The target is a bacterial DUF4123 domain-containing protein, or possibly one domain of it.

Target sequence: MRRCAPGGAMSSFAATTGPSAAAALEAIYAGPGNAYAVLDAARSRRVLRLVRERRESARILYEGPVAPDIAEVAPYLVPAARGTGVAEEIVGLGWGDAWGIFCVSAAGPDELRRHLRRFLTVRTEKRKTLLFRFYDPRVLRVYLPTCTPTELKTFFGPVERFVCEGEDSRMAVVHRRAGEQFRTEEIPVLEATC

Starting minibinder sequence: MPRKIVVADYGDDPSASAAAEENPVGPLTPEERERLREILEDIEDNGLTAESKRELDELADAIIDRNPGVIVLFPVPEGFV

Folding the sequences together gives this model.
Amino acid sequence: MRRCAPGGAMSSFAATTGPSAAAALEAIYAGPGNAYAVLDAARSRRVLRLVRERRESARILYEGPVAPDIAEVAPYLVPAARGTGVAEEIVGLGWGDAWGIFCVSAAGPDELRRHLRRFLTVRTEKRKTLLFRFYDPRVLRVYLPTCTPTELKTFFGPVERFVCEGEDSRMAVVHRRAGEQFRTEEIPVLEATC
Amino acid sequence: MPRKIVVADYGDDPSASAAAEENPVGPLTPEERERLREILEDIEDNGLTAESKRELDELADAIIDRNPGVIVLFPVPEGFV
Repeated sequence: MRRCAPGGAMSSFAATTGPSAAAALEAIYAGPGNAYAVLDAARSRRVLRLVRERRESARILYEGPVAPDIAEVAPYLVPAARGTGVAEEIVGLGWGDAWGIFCVSAAGPDELRRHLRRFLTVRTEKRKTLLFRFYDPRVLRVYLPTCTPTELKTFFGPVERFVCEGEDSRMAVVHRRAGEQFRTEEIPVLEATC
Repeated sequence: MPRKIVVADYGDDPSASAAAEENPVGPLTPEERERLREILEDIEDNGLTAESKRELDELADAIIDRNPGVIVLFPVPEGFV
């Protein structure tokens, strides 16, 4: 059991193996840039608690005065740098439950918030305003492959990469920008048990 | 930017004809479509509240669980965000 359980202490975790935090965290933290999470407080009381514990740095994505009950179901931008514990909590406790997505960017939180807010709504040809939940990984992983190069450039803006859970929660999906090219890759975040 | 799949076509819609035979056309079942209509009428009458937002989110989740390739968009009042 050496490859699946380094150190050889464990024989198997067949019943309760979660994602390996190391691979997901590496995807979030490798290279330059500030790590952020965009979290949907509607998904779990744990997300709401995570946001409330960080109220000095977390930023609601909605504008203006927000009714207290609406704030409990709103999306938030949360700094997720090393040492905050945010990425670890999401990967360890929320992976596969659509808590949100990660963004990596050189931008500070106010600039990134302004950018992301541009996409909270979409306007139809019939002048209807639609709520776009791009921060839901189930939405994002369907949306990005359908984008033209121009749409990708606009959506990424100051974001160098997005990282989120895959449709198979044993995988992470990394959508990244390299110059004028965009690439998507899936990486394993759940090591096979032996 | 055009979307390949738009759930907000809830009024009446071409997607209702997509599967022709015995299947519901488009991404919404008749029950989901009726549920969405009721929620939107309530929002029009009373505005968007946390309760109606939760109802939209729950409906979106159910649609996504049944049909994973769908992007769910739902109408909100202008200026909500």

Every structure and binding outcome here is a computer prediction, and none has been measured.

If the p.Gly69Asp mutant of the binder were made, would it lose its grip on the target? No, its grip is predicted to tighten. This loop position only grazes target Val142, as glycine or as aspartate. Elsewhere, binder Asp9 settles against target Lys128, while binder Asp57 and Asp61 lose their salt bridges to target Arg133, and binder Lys53 loses a hydrogen bond to the backbone of target Val73. These shifts do not readily explain the gain. The mutant becomes the parent sequence.

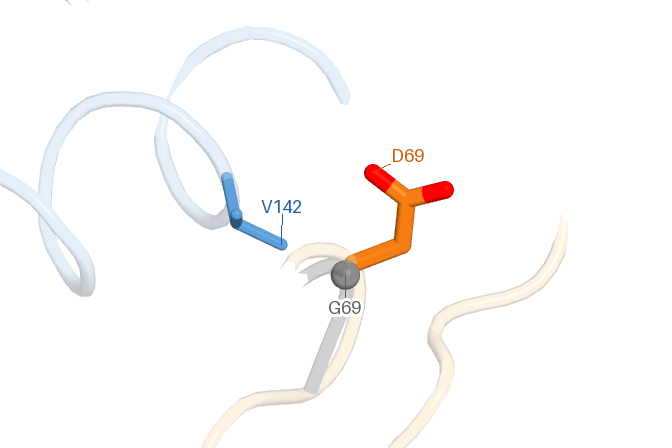
The p.Gly69Asp edit beside target Val142, with the old side chain in gray, the new one in orange and target residues in blue. Each close-up shows one of several predicted models, with close polar atoms joined by dashes; only those that persist from model to model count as bonds in the text.

What happens to binding when the binder carries p.Asp61Gln? Predicted binding deteriorates sharply. Asp61, in the binder's third helix, forms salt bridges with target Arg43 and Arg138. Glutamine still hydrogen-bonds to Arg43 and rests against Arg138, but it has no charge to offer either one. The likely lesson is that a neutral polar group cannot replace a carboxylate between these arginines. The parent sequence keeps Asp61.

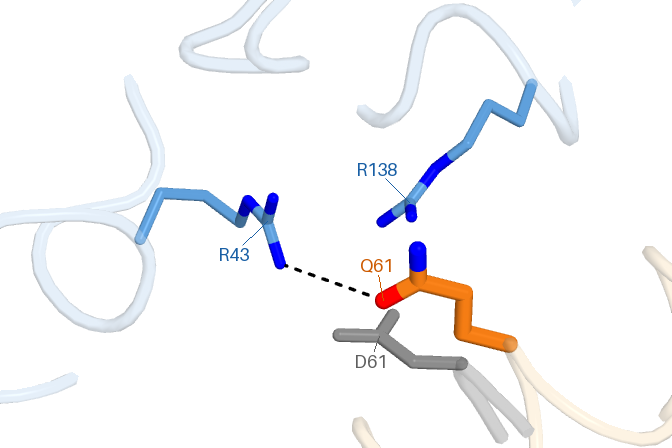
The p.Asp61Gln edit with target Arg43 and Arg138.

Could you tell me whether p.Met1Arg improves the binder's affinity? No, predicted affinity is about steady. The binder's first residue only brushes target Thr146 as methionine and finds no lasting partner as arginine. Nearby, binder Arg3 loses its contacts with target Thr146 and its packing on Tyr143, at no evident net cost. The edit is not kept.

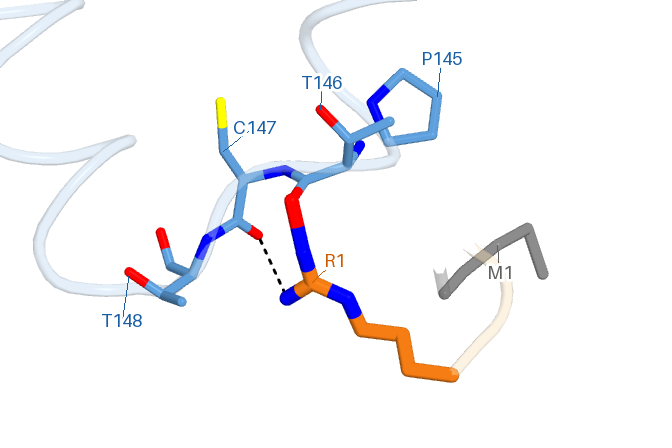
The p.Met1Arg edit near target Pro145, Thr146, Cys147 and Thr148.

Does p.Lys53Gln help, hurt or make no difference? It hurts predicted binding badly. Lys53, in the binder's third helix, lies against target Val73, and so does the glutamine. Binder Leu48 even gains a contact with target Ile70, so the contacts alone do not account for the drop. One possibility is that lysine's long hydrocarbon stem suits this nonpolar spot better than a shorter side chain ending in an amide. The parent sequence is unchanged.

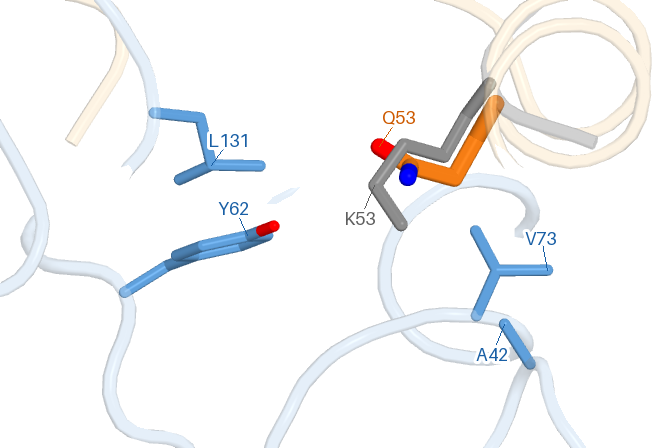
The p.Lys53Gln edit among target Ala42, Tyr62, Val73 and Leu131.

Does p.Asp9Tyr make the binder hold the target better? No, predicted binding stays about the same. In a binder loop, Asp9 packs against target Lys128 and forms a salt bridge with it. Tyrosine makes no steady contact, although the neighboring binder Tyr10 takes over the packing. Binder Arg3 also loses several interactions, including its salt bridge to target Glu151, while binder Ile71 gains target Val139 and binder Asp57 regains target Arg133. Gains and losses may cancel, and the edit is set aside.

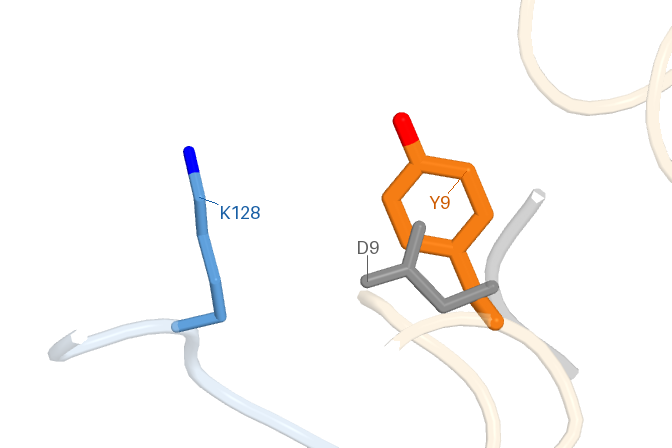
The p.Asp9Tyr edit beside target Lys128.

How does p.Pro75Leu look for binding? Unremarkable, with little predicted change. Pro75, in the binder's C-terminal loop, rests on Leu130 in a target strand. Leucine keeps that nonpolar contact and also reaches target Lys128. Either side chain seems to cover Leu130 adequately, and the extra reach brings no clear benefit. The parent sequence keeps proline.

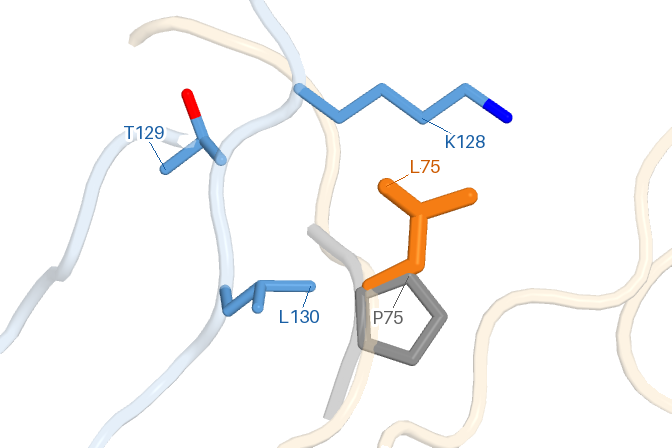
The p.Pro75Leu edit with target Lys128, Thr129 and Leu130.

Would the p.Val81Ala mutant lose its grip on the target? No, its modelled grip stays much the same. Val81, the binder's last residue, packs against target Tyr62, Leu120 and Thr121, and its backbone hydrogen-bonds to target Glu63 and Arg117. Alanine gives up only Thr121 among these partners. Much of this residue's contribution may therefore come from its backbone, which survives the trimming. Valine stays in the parent sequence.

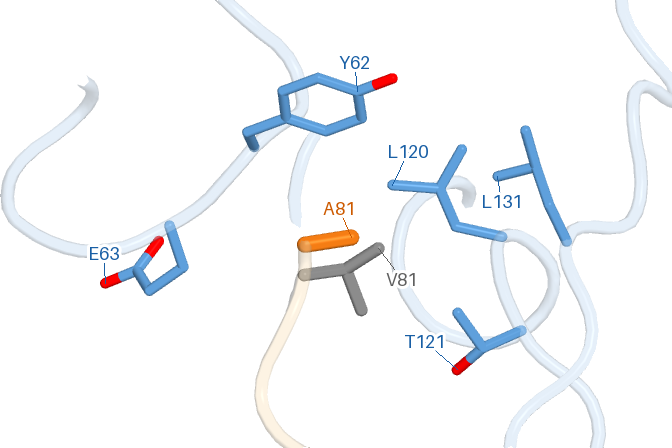
The p.Val81Ala edit among target Tyr62, Glu63, Leu120, Thr121 and Leu131.

What happens to binding when the binder carries p.Asp12Arg, p.Asp61Glu, p.Ile71Trp and p.Val81Leu together? Predicted binding deteriorates severely, and the mutant cannot be placed reliably on the target. In the parent sequence, binder Asp12 grazes target Lys128, and Asp61 pairs with target Arg43 and Arg138. Binder Ile71, in the second strand, packs on target Val142 and Tyr143, while binder Val81 nestles against target Tyr62, Leu120 and Thr121.

Arginine could bring a like charge near the lysine, glutamate keeps its charge but holds it farther out, and tryptophan and leucine need more room. Any of these could contribute, so no single edit can be blamed. None is carried forward.

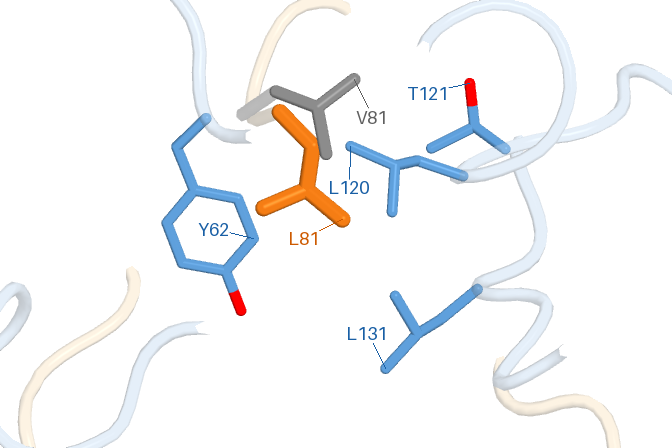
The p.Val81Leu edit with target Tyr62, Leu120, Thr121 and Leu131.

Could you tell me whether p.Asp9Gly improves affinity? No, computed affinity holds roughly steady. Glycine removes the binder's side chain here, along with its packing and salt bridge to target Lys128, and no new contact compensates. Since tyrosine is tolerated too, this ion pair appears dispensable, perhaps because water competes well for both charges. The parent sequence retains Asp9.

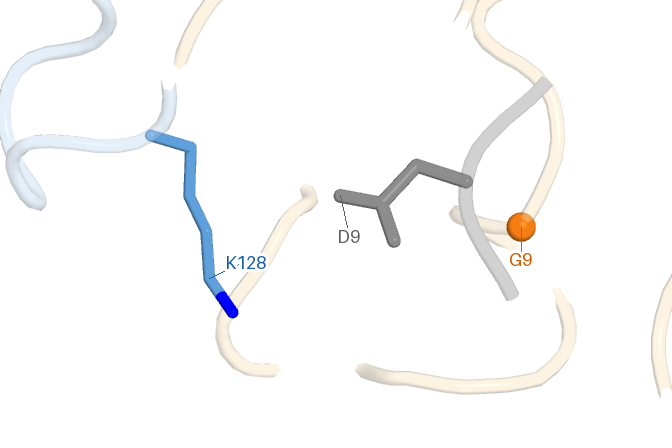
The p.Asp9Gly edit beside target Lys128.

Does the combination of p.Ala50Arg, p.Lys53Ile, p.Leu73Met and p.Val76Ile help, hurt or make no difference? It helps predicted binding. In the binder's third helix, Arg50 keeps alanine's backbone hydrogen bond to target Asp69 and its packing on target Asp69 and Val73, then adds packing and a salt bridge with target Glu72. Binder Ile53 touches target Ile70 as well as Val73, which fits the idea that this spot prefers hydrocarbon to an amide.

In the binder's second strand, Met73 keeps leucine's contacts with target Leu130 and Phe132 and extends to Val122. Binder Ile76, in the following loop, has the same partners as valine, packing on target Thr129 and Leu131 and pairing backbones with Thr129. Binder Asp57 also gains a salt bridge to target Arg43. Better charge pairing and wider nonpolar contact plausibly explain the gain, but the credit cannot be divided among the edits. All four enter the parent sequence.

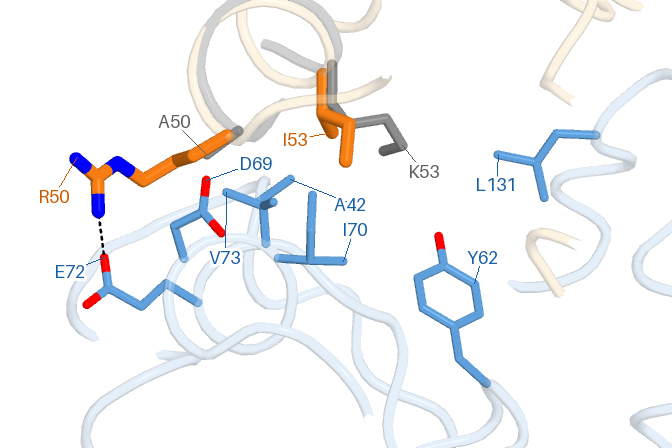
The p.Ala50Arg and p.Lys53Ile edits among target Ala42, Tyr62, Asp69, Ile70, Glu72, Val73 and Leu131.

Do p.Ser15Ala, p.Arg50Leu, p.Ile53Glu and p.Phe74Arg together make the binder hold the target better? No, it is predicted to bind far worse, and no trustworthy bound arrangement emerges. Ser15, in the binder's first helix, has no steady target contact to lose. Leucine at binder position 50, however, cannot form the salt bridge to target Glu72, and glutamate at 53 would put a negative charge against nonpolar target Ile70 and Val73. Binder Phe74 pairs its backbone with target Leu131, and arginine there might unsettle that pairing. These remain possibilities, because the edits arrive together. The parent sequence stands.

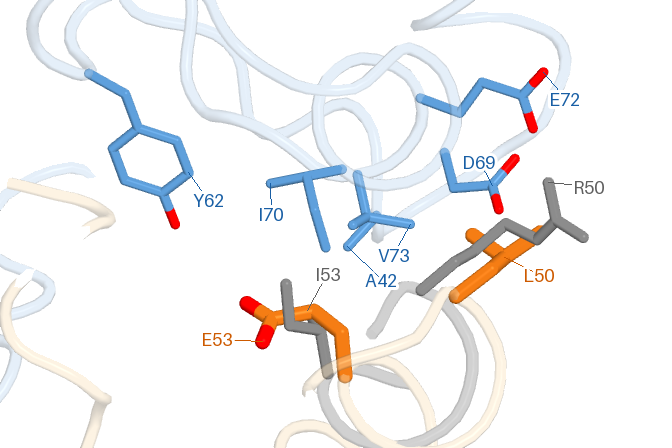
The p.Arg50Leu and p.Ile53Glu edits among target Ala42, Tyr62, Asp69, Ile70, Glu72 and Val73.

How does p.Arg54Met look for binding? Essentially unchanged in the prediction. Arg54, in the binder's third helix, packs on target Val73 without forming a salt bridge. Methionine preserves that contact and adds target Ala42. A long side chain with some nonpolar surface seems sufficient here, with or without a charge. The edit is not adopted.

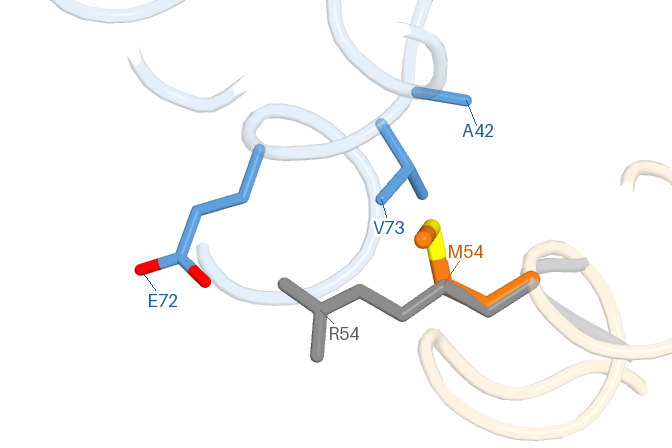
The p.Arg54Met edit with target Ala42, Glu72 and Val73.

Would the p.Asp13Pro mutant lose its grip on the target? No, its grip is expected to stay about the same. Neither residue makes steady contact with the target from this binder loop, which probably explains why losing a charge and stiffening the backbone matter so little. Binder Glu51 comes close to the like-charged target Asp69, with no apparent penalty. The parent sequence keeps Asp13.

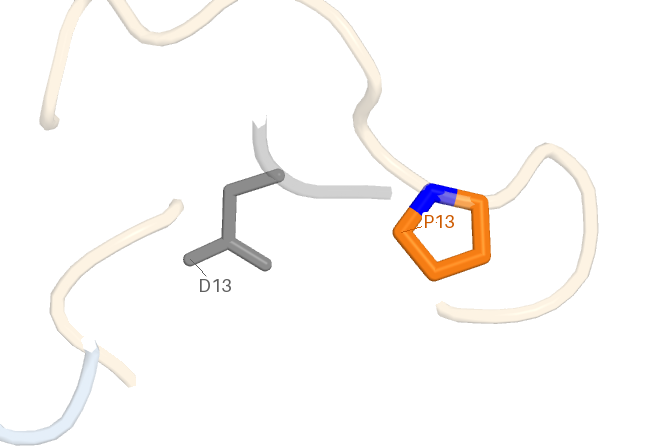
The p.Asp13Pro edit, with the old binder laid onto the new pose and no target residue close enough to draw.

What happens to binding when the binder carries p.Thr49Ser? Predicted binding stays roughly level. Thr49, in the loop just before the binder's third helix, only skims target Asp69 and Ile70. Serine keeps the hydroxyl group and the same light touch, so the missing methyl group probably contributes little. The edit is left out.

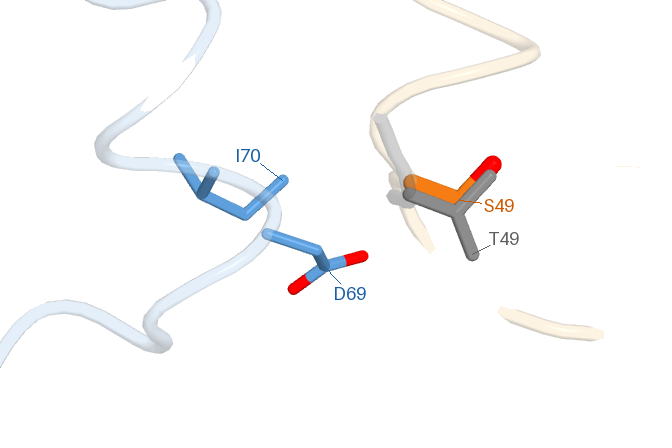
The p.Thr49Ser edit beside target Asp69 and Ile70.

Could you tell me whether p.Met1Arg improves affinity in the present parent sequence? No, predicted affinity again barely moves. Methionine at the binder's tip brushes target Thr146, and arginine brushes both Pro145 and Thr146. In both backgrounds, this position seems too loosely engaged to matter. Methionine stays.

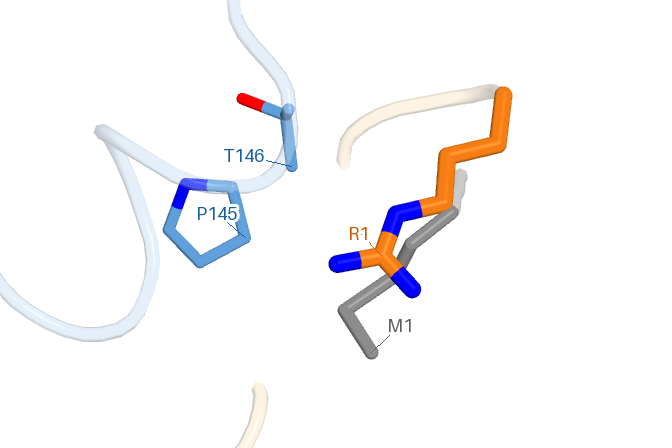
The p.Met1Arg edit near target Pro145 and Thr146.

The best design overall carries p.Ala50Arg, p.Lys53Ile, p.Gly69Asp, p.Leu73Met and p.Val76Ile. It is predicted to bind better than the starting design, with a confidently modelled interface.

Final sequence: MPRKIVVADYGDDPSASAAAEENPVGPLTPEERERLREILEDIEDNGLTRESIRELDELADAIIDRNPDVIVMFPIPEGFV

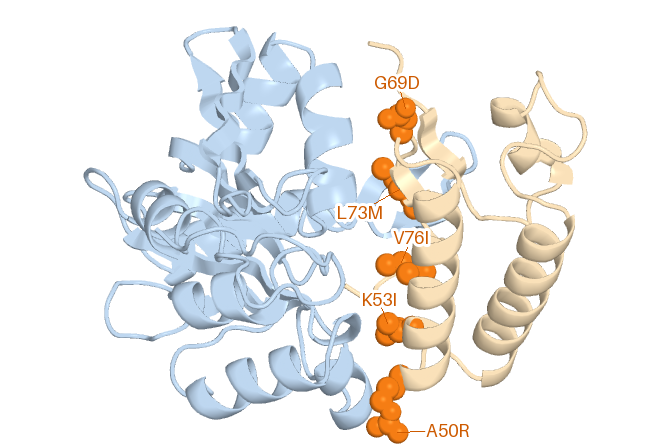
The whole final complex, with the target in pale blue, the binder in pale orange and the side chains that differ from the start as orange spheres.

The predictions favor a binder whose third helix matches both the charged and the nonpolar parts of this target. The clearest single-edit evidence supports keeping aspartate at binder position 61, between target Arg43 and Arg138, and hydrocarbon at position 53, against target Ile70 and Val73. Arginine at binder position 50, pairing with target Glu72, is supported only as part of a group of edits. Aspartate at binder position 69 is favored too, for reasons the contacts leave unclear.

The binder's second strand and tail supply the other main surface. The best model places nonpolar side chains at binder position 71 against target Val142 and Tyr143, at 73 against target Val122, Leu130 and Phe132, and at 76 against target Thr129 and Leu131. Backbone hydrogen bonds from binder positions 74 and 76 fasten this stretch to the target strand. Binder Glu78 pairs with target Arg123, and binder Phe80 covers target Tyr62 and Ile70, though neither is varied here.

The substitutions tried singly at binder positions 1, 9, 13, 49, 54, 75 and 81 make little predicted difference, even when they add a contact. The predictions argue most directly against glutamine at binder position 53 or 61. More tentatively, they discourage combinations that enlarge several packed side chains at once or place an acid against the target's nonpolar patch at Ile70 and Val73.